# Nanobody swaps against a Dietzia cupin

The target is a cupin type-2 domain-containing protein from Dietzia.

Target sequence: MTFREITIEPGAGTGEHCHYGQLIAVVEQGELTHYADIHPGGVHVYSAGESIIEGAGYPHEGRNEGDEDVVLMVTYVIPEGKPLAETDLANCDH

Starting nanobody (both chains are numbered sequentially, with no antibody scheme): EVQLQESGGGLVQAGGSLRLSCAASGSISSFSWMGWYRQAPGKQREVVAVIYSSGRTIYVDSVKGRFTISRDNAKNTVYLQMNSLKPEDTAVYYCNVQPKEWLSKDEWGKGTLVTVSS

Backbone model:
Amino acid sequence: MTFREITIEPGAGTGEHCHYGQLIAVVEQGELTHYADIHPGGVHVYSAGESIIEGAGYPHEGRNEGDEDVVLMVTYVIPEGKPLAETDLANCDH
Amino acid sequence: EVQLQESGGGLVQAGGSLRLSCAASGSISSFSWMGWYRQAPGKQREVVAVIYSSGRTIYVDSVKGRFTISRDNAKNTVYLQMNSLKPEDTAVYYCNVQPKEWLSKDEWGKGTLVTVSS
């Protein structure tokens, strides 16, 4: 398992990517706008105090479309030897 | 640095169509995202349609089936085809681009006004 704190400035985002395992995040500050086909309508906003569970394989992106920093506390449950994020989308589910 | 130029806005009657264009200028080594947002008077800016570098698209429910986002990678241009326009589609439409770099900031166009009259 790997733990990270991620800060996303207003107007910034993660880029489209997927994971080889599960990612569990808590929004500590701000509102994260999460784009993925798994959401009804393709987008969901996570507010401070909410949890995000990202399963393996599907492409997604997190953006800060608000006016304060977004702070995430993230746990990666990723297979040993795999990167925390895969940015070559040919390796993601379709 | 990316500069964005929107075009194609204007006045159209309900049921009509418009095609918005957003041309990116300057050097883009890569982008993860190009999209259209809109802001009606007295309302917050909202996402309309997004196209990823992969070609994958996302639409909000209110425009599904009526709007189509597409792009021309050779021209670094994104398009929004708006069909079956309704008065509630009246807004300033903004183009938005985000580079692939982790946590890089997006860039916004200046907007183009779309007015749909009954």
């Amino acid at each position: 398992m790997t733990f990270r704190e991620i800060t996303i400035e207003p107007g910034a985002g993660t880029g489209e990517h997927c994971h080889y395992g599960q990612l569990i995040a808590v929004v500590e500050q701000g509102e994260l706008t999460h784009y993925a086909d798994i959401h009804p309508g393709g987008v969901h906003v996570y507010s401070a105090g909410e949890s995000i569970i990202e399963g393996a394989g599907y492409p997604h992106e997190g953006r800060n479309e608000g006016d304060e920093d977004v702070v995430l506390m993230v746990t990666y449950v990723i297979p040993e030897g795999k990167p925390l994020a895969e940015t070559d989308l040919a390796n993601c589910d379709h | 640095e990316v500069q964005l130029q929107e075009s194609g806005g204007g006045l159209v009657q309900a049921g009509g169509s418009l095609r918005l264009s957003c041309a990116a200028s300057g050097s883009i080594s890569s982008f993860s995202w190009m999209g259209w947002y809109r802001q009606a008077p007295g309302k917050q800016r909202e996402v309309v349609a997004v196209i990823y570098s992969s070609g994958r698209t996302i639409y909000v429910d209110s425009v599904k089936g009526r709007f189509t986002i597409s792009r021309d990678n050779a021209k670094n241009t994104v398009y929004l085809q708006m069909n079956s326009l309704k008065p509630e589609d009246t807004a300033v439409y903004y183009c938005n681009v985000q580079p692939k770099e982790w946590l890089s900031k997006d860039e916004w166009g200046k907007g183009t006004l779309v007015t749909v009259s009954s």

Every structure and effect on binding here is a computational prediction, not a measurement.

## Trial 1: Y52D/R56Q

In the binder's CDR2, Y52 rests against target E16 and E61, while R56 forms salt bridges with target E16 and D37. Y52D/R56Q underperforms the starting design in silico. The variant cannot be placed reliably, but removing a positive charge and adding a negative one probably suits this acidic patch poorly.

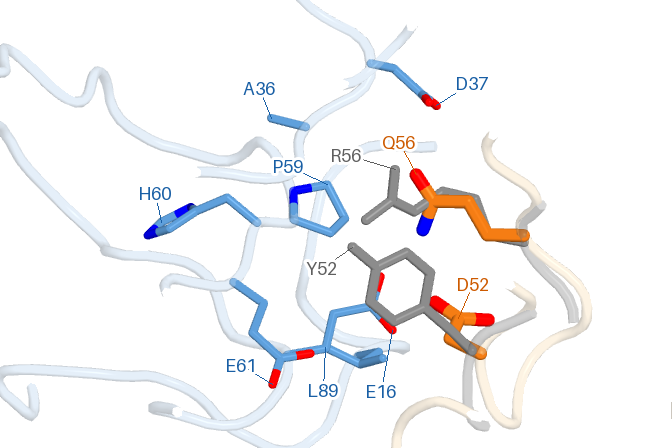
Y52D/R56Q overlaid on the parent's pose near target E16, D37 and E61, with old side chains gray, new ones orange and target residues blue. Dashes in these pictures mark polar contacts in a single prediction; some don't hold up in repeat predictions, and the text doesn't count them.

## Trial 2: Y52F/S53D/Q98N

Binder Y52 lies against target E16 and E61, binder S53 has no steady partner, and Q98 in CDR3 hydrogen-bonds to target R63 and the G13 backbone. The predicted effect of Y52F/S53D/Q98N is negative. The binding mode is uncertain, and the missing hydroxyl, added acid or shorter amide could each be responsible.

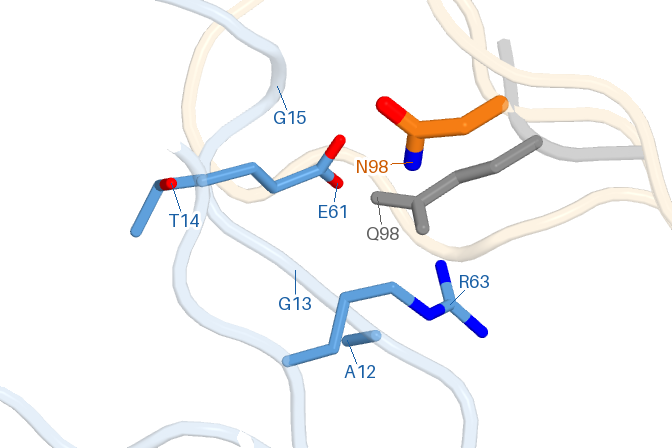
Q98N near target G13 and R63.

## Trial 3: R56L

Leucine replaces the binder arginine that pairs with target E16 and D37. This swap comes out behind in the prediction. No dependable pose emerges, but the likely cost is the two salt bridges, which leucine cannot form.

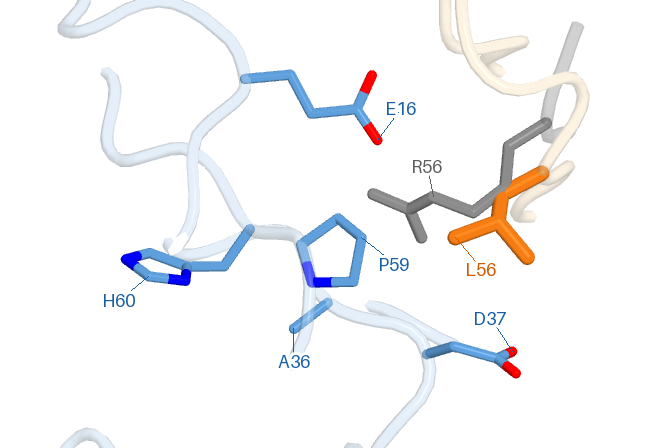
R56L near target E16 and D37.

## Trial 4: W33R/Q98S

W33 in CDR1 sits against target Y35, E61 and R63, and binder Q98 bonds to target G13 and R63. W33R/Q98S outperforms in silico and becomes the parent sequence, the base for further swaps.

The new R33 forms salt bridges with target E61 and E65 and a hydrogen bond with Y35, while binder S98 keeps the bond to target R63. Binder Y52 and S54 gain hydrogen bonds to target E61 and E16, respectively, as binder N96 and K105 lose theirs to target R63 and P10. Pairing with two glutamates plausibly outweighs the repulsion from nearby target R63, though neither swap is tested alone.

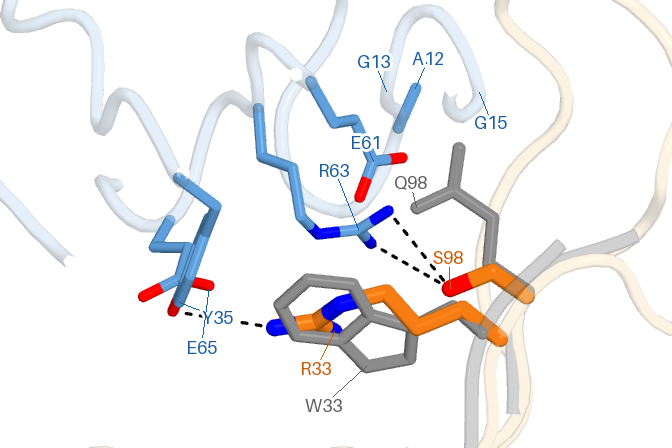
W33R/Q98S among target Y35, E61, R63 and E65.

## Trial 5: Y52H/R56I/I58H

Binder Y52 hydrogen-bonds to target E61, binder R56 pairs with target E16 and D37, and binder I58 leans on target Y35 and G42. Y52H/R56I/I58H falls behind the parent sequence in the prediction. The new H52 bonds to target E16 instead and, like I56, touches target L89, while H58 keeps isoleucine's partners. These contacts apparently do not repay the lost salt bridges.

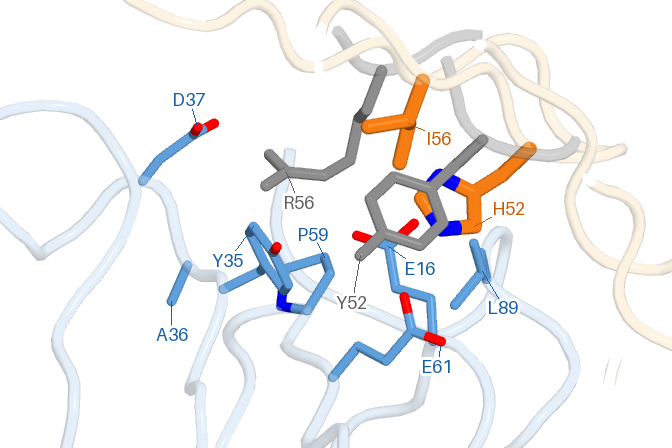
Y52H/R56I near target E16, D37, E61 and L89.

## Trial 6: R33Y/S54K/W102L

Binder R33 bridges target E61 and E65, binder S54 bonds to target E16, and W102 in CDR3 covers target I6 and T14. R33Y/S54K/W102L has a strongly negative predicted effect. Its placement is unresolved, but losing arginine's charge and shrinking a broad nonpolar side chain may both contribute.

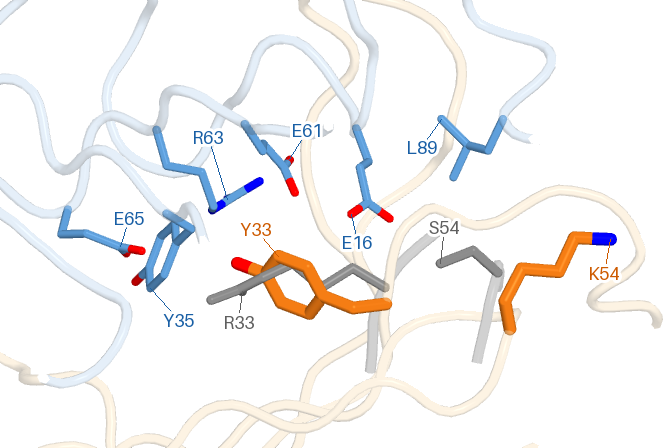
R33Y/S54K near target E16, E61 and E65.

## Trial 7: R56G/L103D

Binder R56 pairs with target E16 and D37, while L103 in CDR3 nestles against target I8 and T14 and shares a backbone hydrogen bond with G13. In silico, R56G/L103D underperforms by a wide margin. There is no trustworthy pose to inspect, but glycine cannot form the salt bridges, and aspartate is probably a poor neighbor for nonpolar target I8.

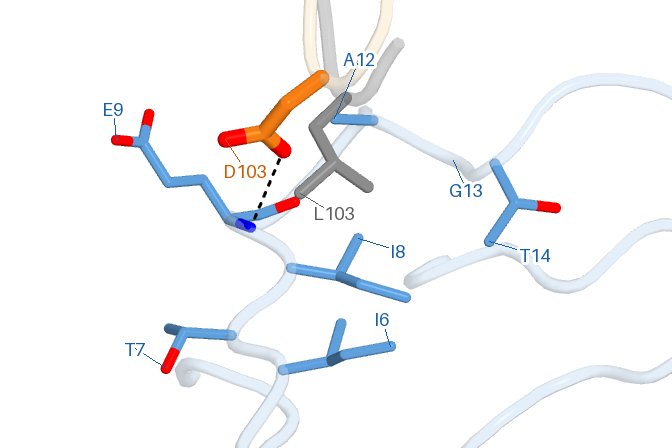
L103D near target I8, G13 and T14.

## Trial 8: Y52S/R56M

Serine and methionine replace binder Y52 and R56, which together engage target E16, D37 and E61. The predicted effect is negative. The small S52 only grazes target E16, and binder M56 lies against target A36 and D37 without pairing charges. Binder S32 picks up contacts with target G15 and E16, seemingly too little to compensate.

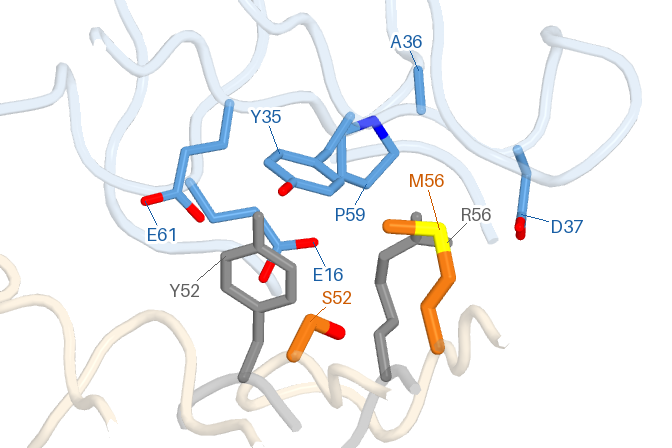
Y52S/R56M near target E16, A36, D37 and E61.

## Trial 9: Y52H/R56K

Histidine replaces binder Y52, which bonds to target E61, and lysine replaces binder R56, which bridges target E16 and D37. The pair comes out far behind in the prediction, with no well-defined pose. Lysine may lack the forked group that lets arginine span two acids, although the histidine could also be at fault.

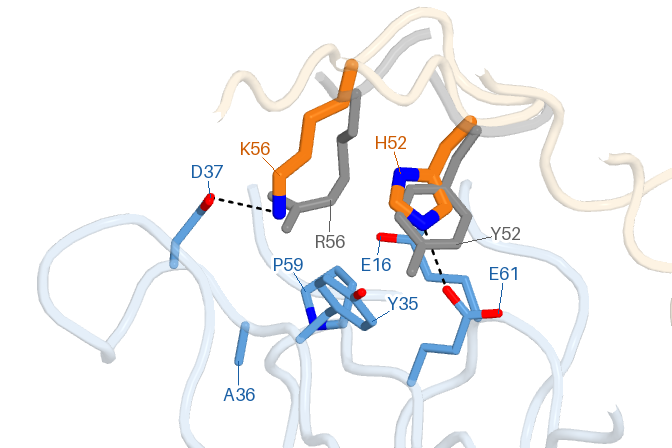
Y52H/R56K near target E16, D37 and E61.

## Trial 10: Y59N/S98E/S104A

Binder S98 hydrogen-bonds to target R63, whereas binder Y59 and S104 only skim target G41 and the G11–G13 loop, respectively. The predicted effect of Y59N/S98E/S104A is positive, and all three swaps enter the parent sequence.

The new E98 forms a salt bridge with target R63 and a hydrogen bond with the G15 backbone, despite lying near target E61. Binder N59 and A104 remain peripheral, and binder R33 loses its bond to target Y35. The added charge pair is a plausible explanation, but this trial cannot separate the swaps.

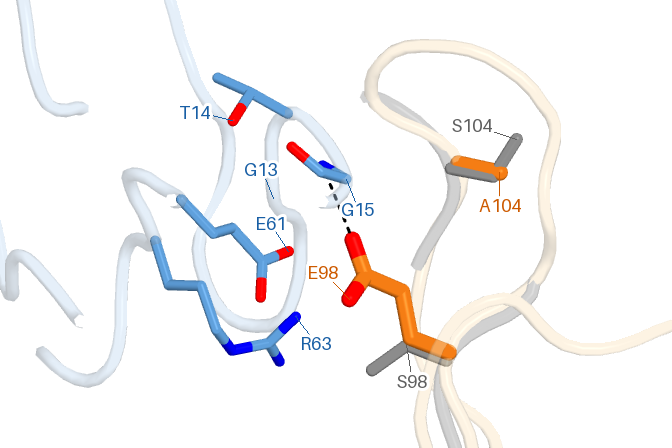
S98E/S104A with target G13, G15, E61 and R63.

## Trial 11: R33E/R56Y

Both binder arginines pair with target acids: R33 with E61 and E65, and R56 with E16 and D37. R33E/R56Y underperforms heavily in silico. Its contacts cannot be assigned, but glutamate would be expected to repel the acids, and tyrosine offers no countercharge.

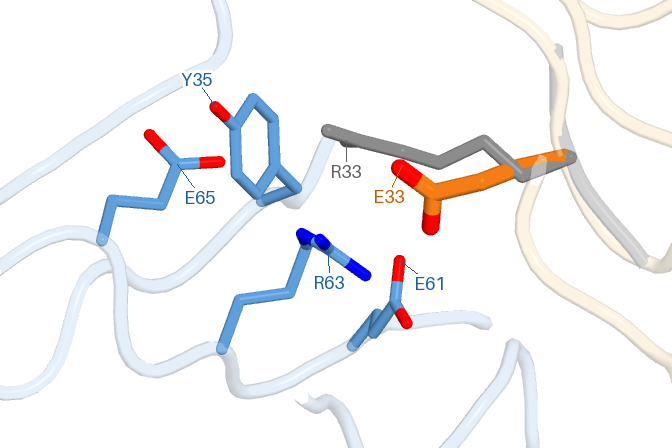
R33E overlaid on the parent's pose near target E61, R63 and E65.

## Trial 12: I58Y

Tyrosine replaces I58, the CDR2 residue lying against target Y35 and G42. The swap comes out ahead in the prediction and is carried forward.

The ring keeps both contacts and also reaches target V43, so broader packing is a likely reason. In the binder framework, Y37 gains a hydrogen bond to target R63, and K64 one to the target G41 backbone. In exchange, binder V47 leaves target Y35, and binder L103 loses its backbone bond to target G13.

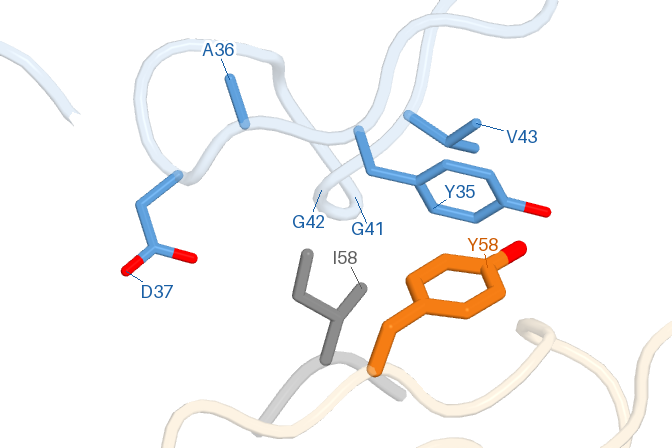
I58Y near target Y35, G42 and V43.

## Trial 13: E98M

Binder E98 pairs with target R63, bonds to the target G15 backbone and touches G13. With methionine here, the design underperforms the parent sequence in silico. Of those contacts only G13 remains, suggesting that glutamate's polar interactions matter more than simply filling the space.

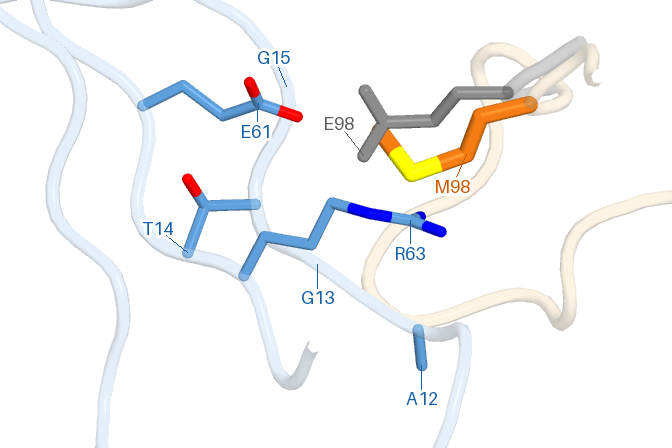
E98M near target G13, G15 and R63.

## Trial 14: S54G/Y58F/L103R

Binder S54 bonds to target E16, binder Y58 covers target Y35, G42 and V43, and binder L103 meets target I8 and T14. The prediction puts S54G/Y58F/L103R far behind. Phenylalanine preserves the ring's contacts, but glycine loses the hydrogen bond, and arginine trades leucine's packing for a bond to the target T7 backbone. Those losses may explain the result, though no swap is isolated.

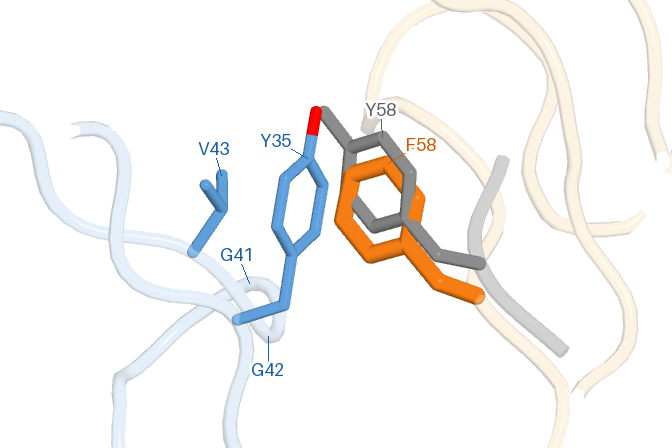
Y58F near target Y35, G42 and V43.

## Trial 15: R33Y/E98L/W102F

Binder R33 and E98 complement the target's E61, R63 and E65 cluster, and binder W102 rests on target I6 and T14. For R33Y/E98L/W102F, the predicted effect is sharply negative. The geometry is uncertain, but the cluster probably suffers from losing two charged partners, and the smaller ring may add to the cost.

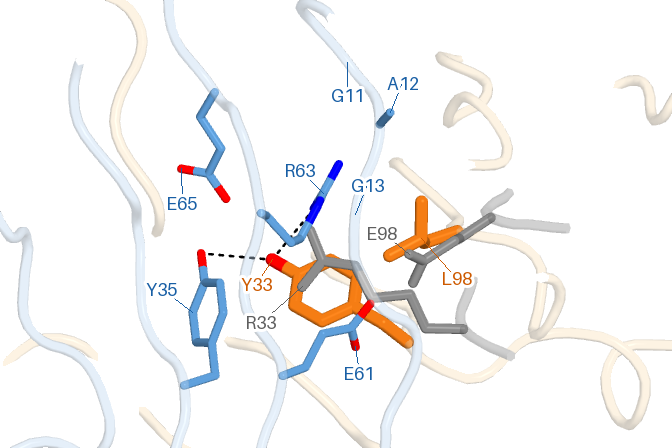
R33Y/E98L near target E61, R63 and E65.

## Trial 16: E98N/A104W/K105N

Binder E98 pairs with target R63, while binder A104 and K105 only brush the target's E9–G13 loop. E98N/A104W/K105N greatly underperforms in silico. The new N98 scarcely reaches target R63, and binder W104 and N105 stay marginal. The lost salt bridge may contribute, along with packing lost at target G11, T14 and V43.

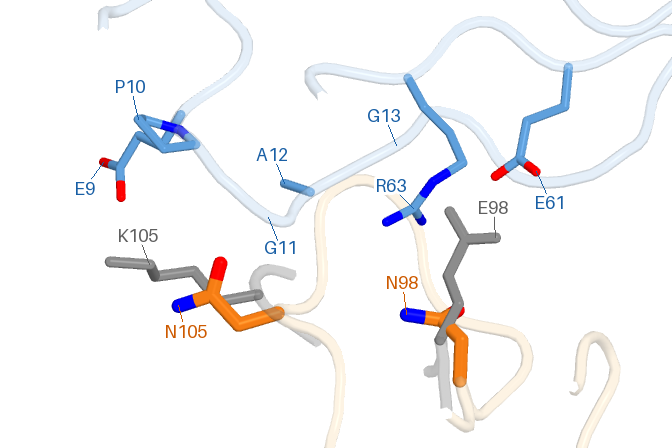
E98N/K105N with target E9, P10, G13 and R63.

## Trial 17: R33A/A104Q/K105E

Binder R33 bridges target E61 and E65, and binder A104 and K105 sit loosely along the target's E9–G13 loop. R33A/A104Q/K105E ends up far behind in the prediction, without a reliable docking arrangement. Alanine cannot keep the salt bridges, and a more negative binder probably suits this acid-rich surface less well.

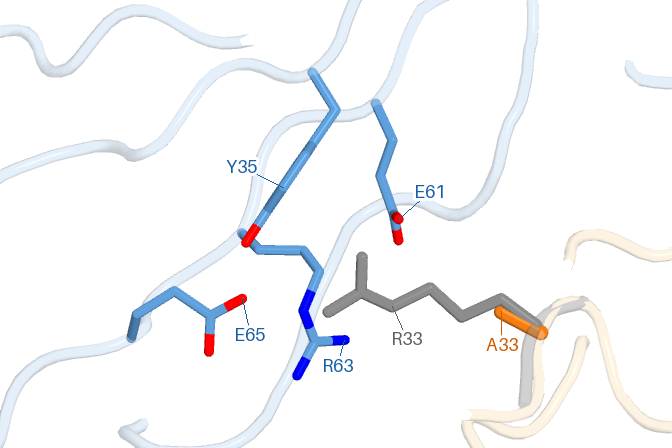
R33A overlaid on the parent's pose near target E61, R63 and E65.

## Trial 18: D106W

D106 in CDR3 forms a salt bridge with target R63 and a backbone hydrogen bond with target G11. Swapping it for tryptophan has a large negative predicted effect. The backbone bond survives and the new residue spreads over target G11, A12 and R63–E65, but the extra surface apparently cannot replace the charge pair and the contacts lost elsewhere.

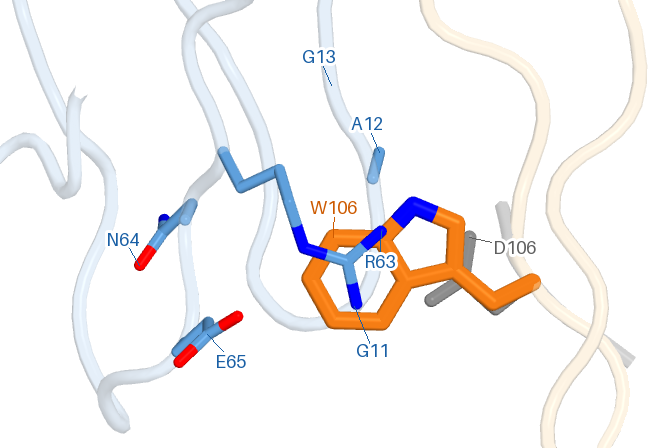
D106W near target G11, A12, R63 and E65.

## Trial 19: K105E

This swap reverses the charge of binder K105, which lightly touches target E9–A12. It underperforms in silico. The glutamate finds no steady partner and the pose shifts, breaking the framework's hydrogen bonds to target R63 and G41 while adding contacts at target Y35. Repulsion from target E9 is possible, but the contacts do not establish a cause.

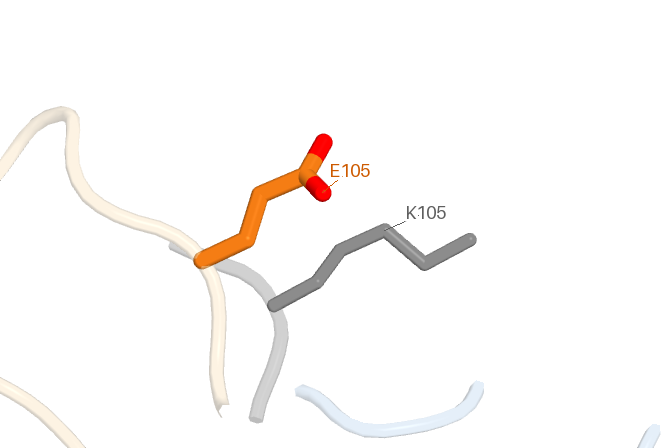
K105E, with the parent binder overlaid on the variant's pose.

## Final design: W33R/I58Y/Y59N/Q98E/S104A

The best design is the parent sequence from trial 12, which far outperforms the starting nanobody in silico and has a confidently predicted interface.

Final sequence: EVQLQESGGGLVQAGGSLRLSCAASGSISSFSRMGWYRQAPGKQREVVAVIYSSGRTYNVDSVKGRFTISRDNAKNTVYLQMNSLKPEDTAVYYCNVEPKEWLAKDEWGKGTLVTVSS

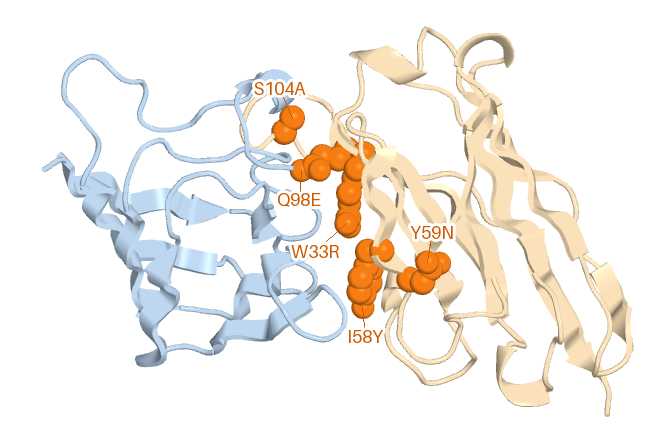
The final complex, with the target pale blue, the binder pale orange and side chains that differ from the start as orange spheres.

## What the predictions favor

The predictions favor matching the target's charges locally. Arginine at binder position 33 pairs with target E61 and E65, and arginine at 56 with target E16 and D37. Acids at binder 98 and 106 pair with target R63. Single swaps support the choices at 56, 98 and 106, while the evidence for 33 comes from combinations.

Around these charges, binder Y37, Y52 and S54 supply hydrogen bonds. Tyrosine is preferred to isoleucine at binder 58, against target Y35, G42 and V43, and the large nonpolar binder residues W102 and L103 cover target I6, I8 and T14.

The predictions disfavor trading a salt bridge for hydrophobic bulk, even when contact area grows, and placing glutamate at binder 105. Every variant that replaces binder Y52, S54, W102 or L103 also falls behind, though always alongside other swaps.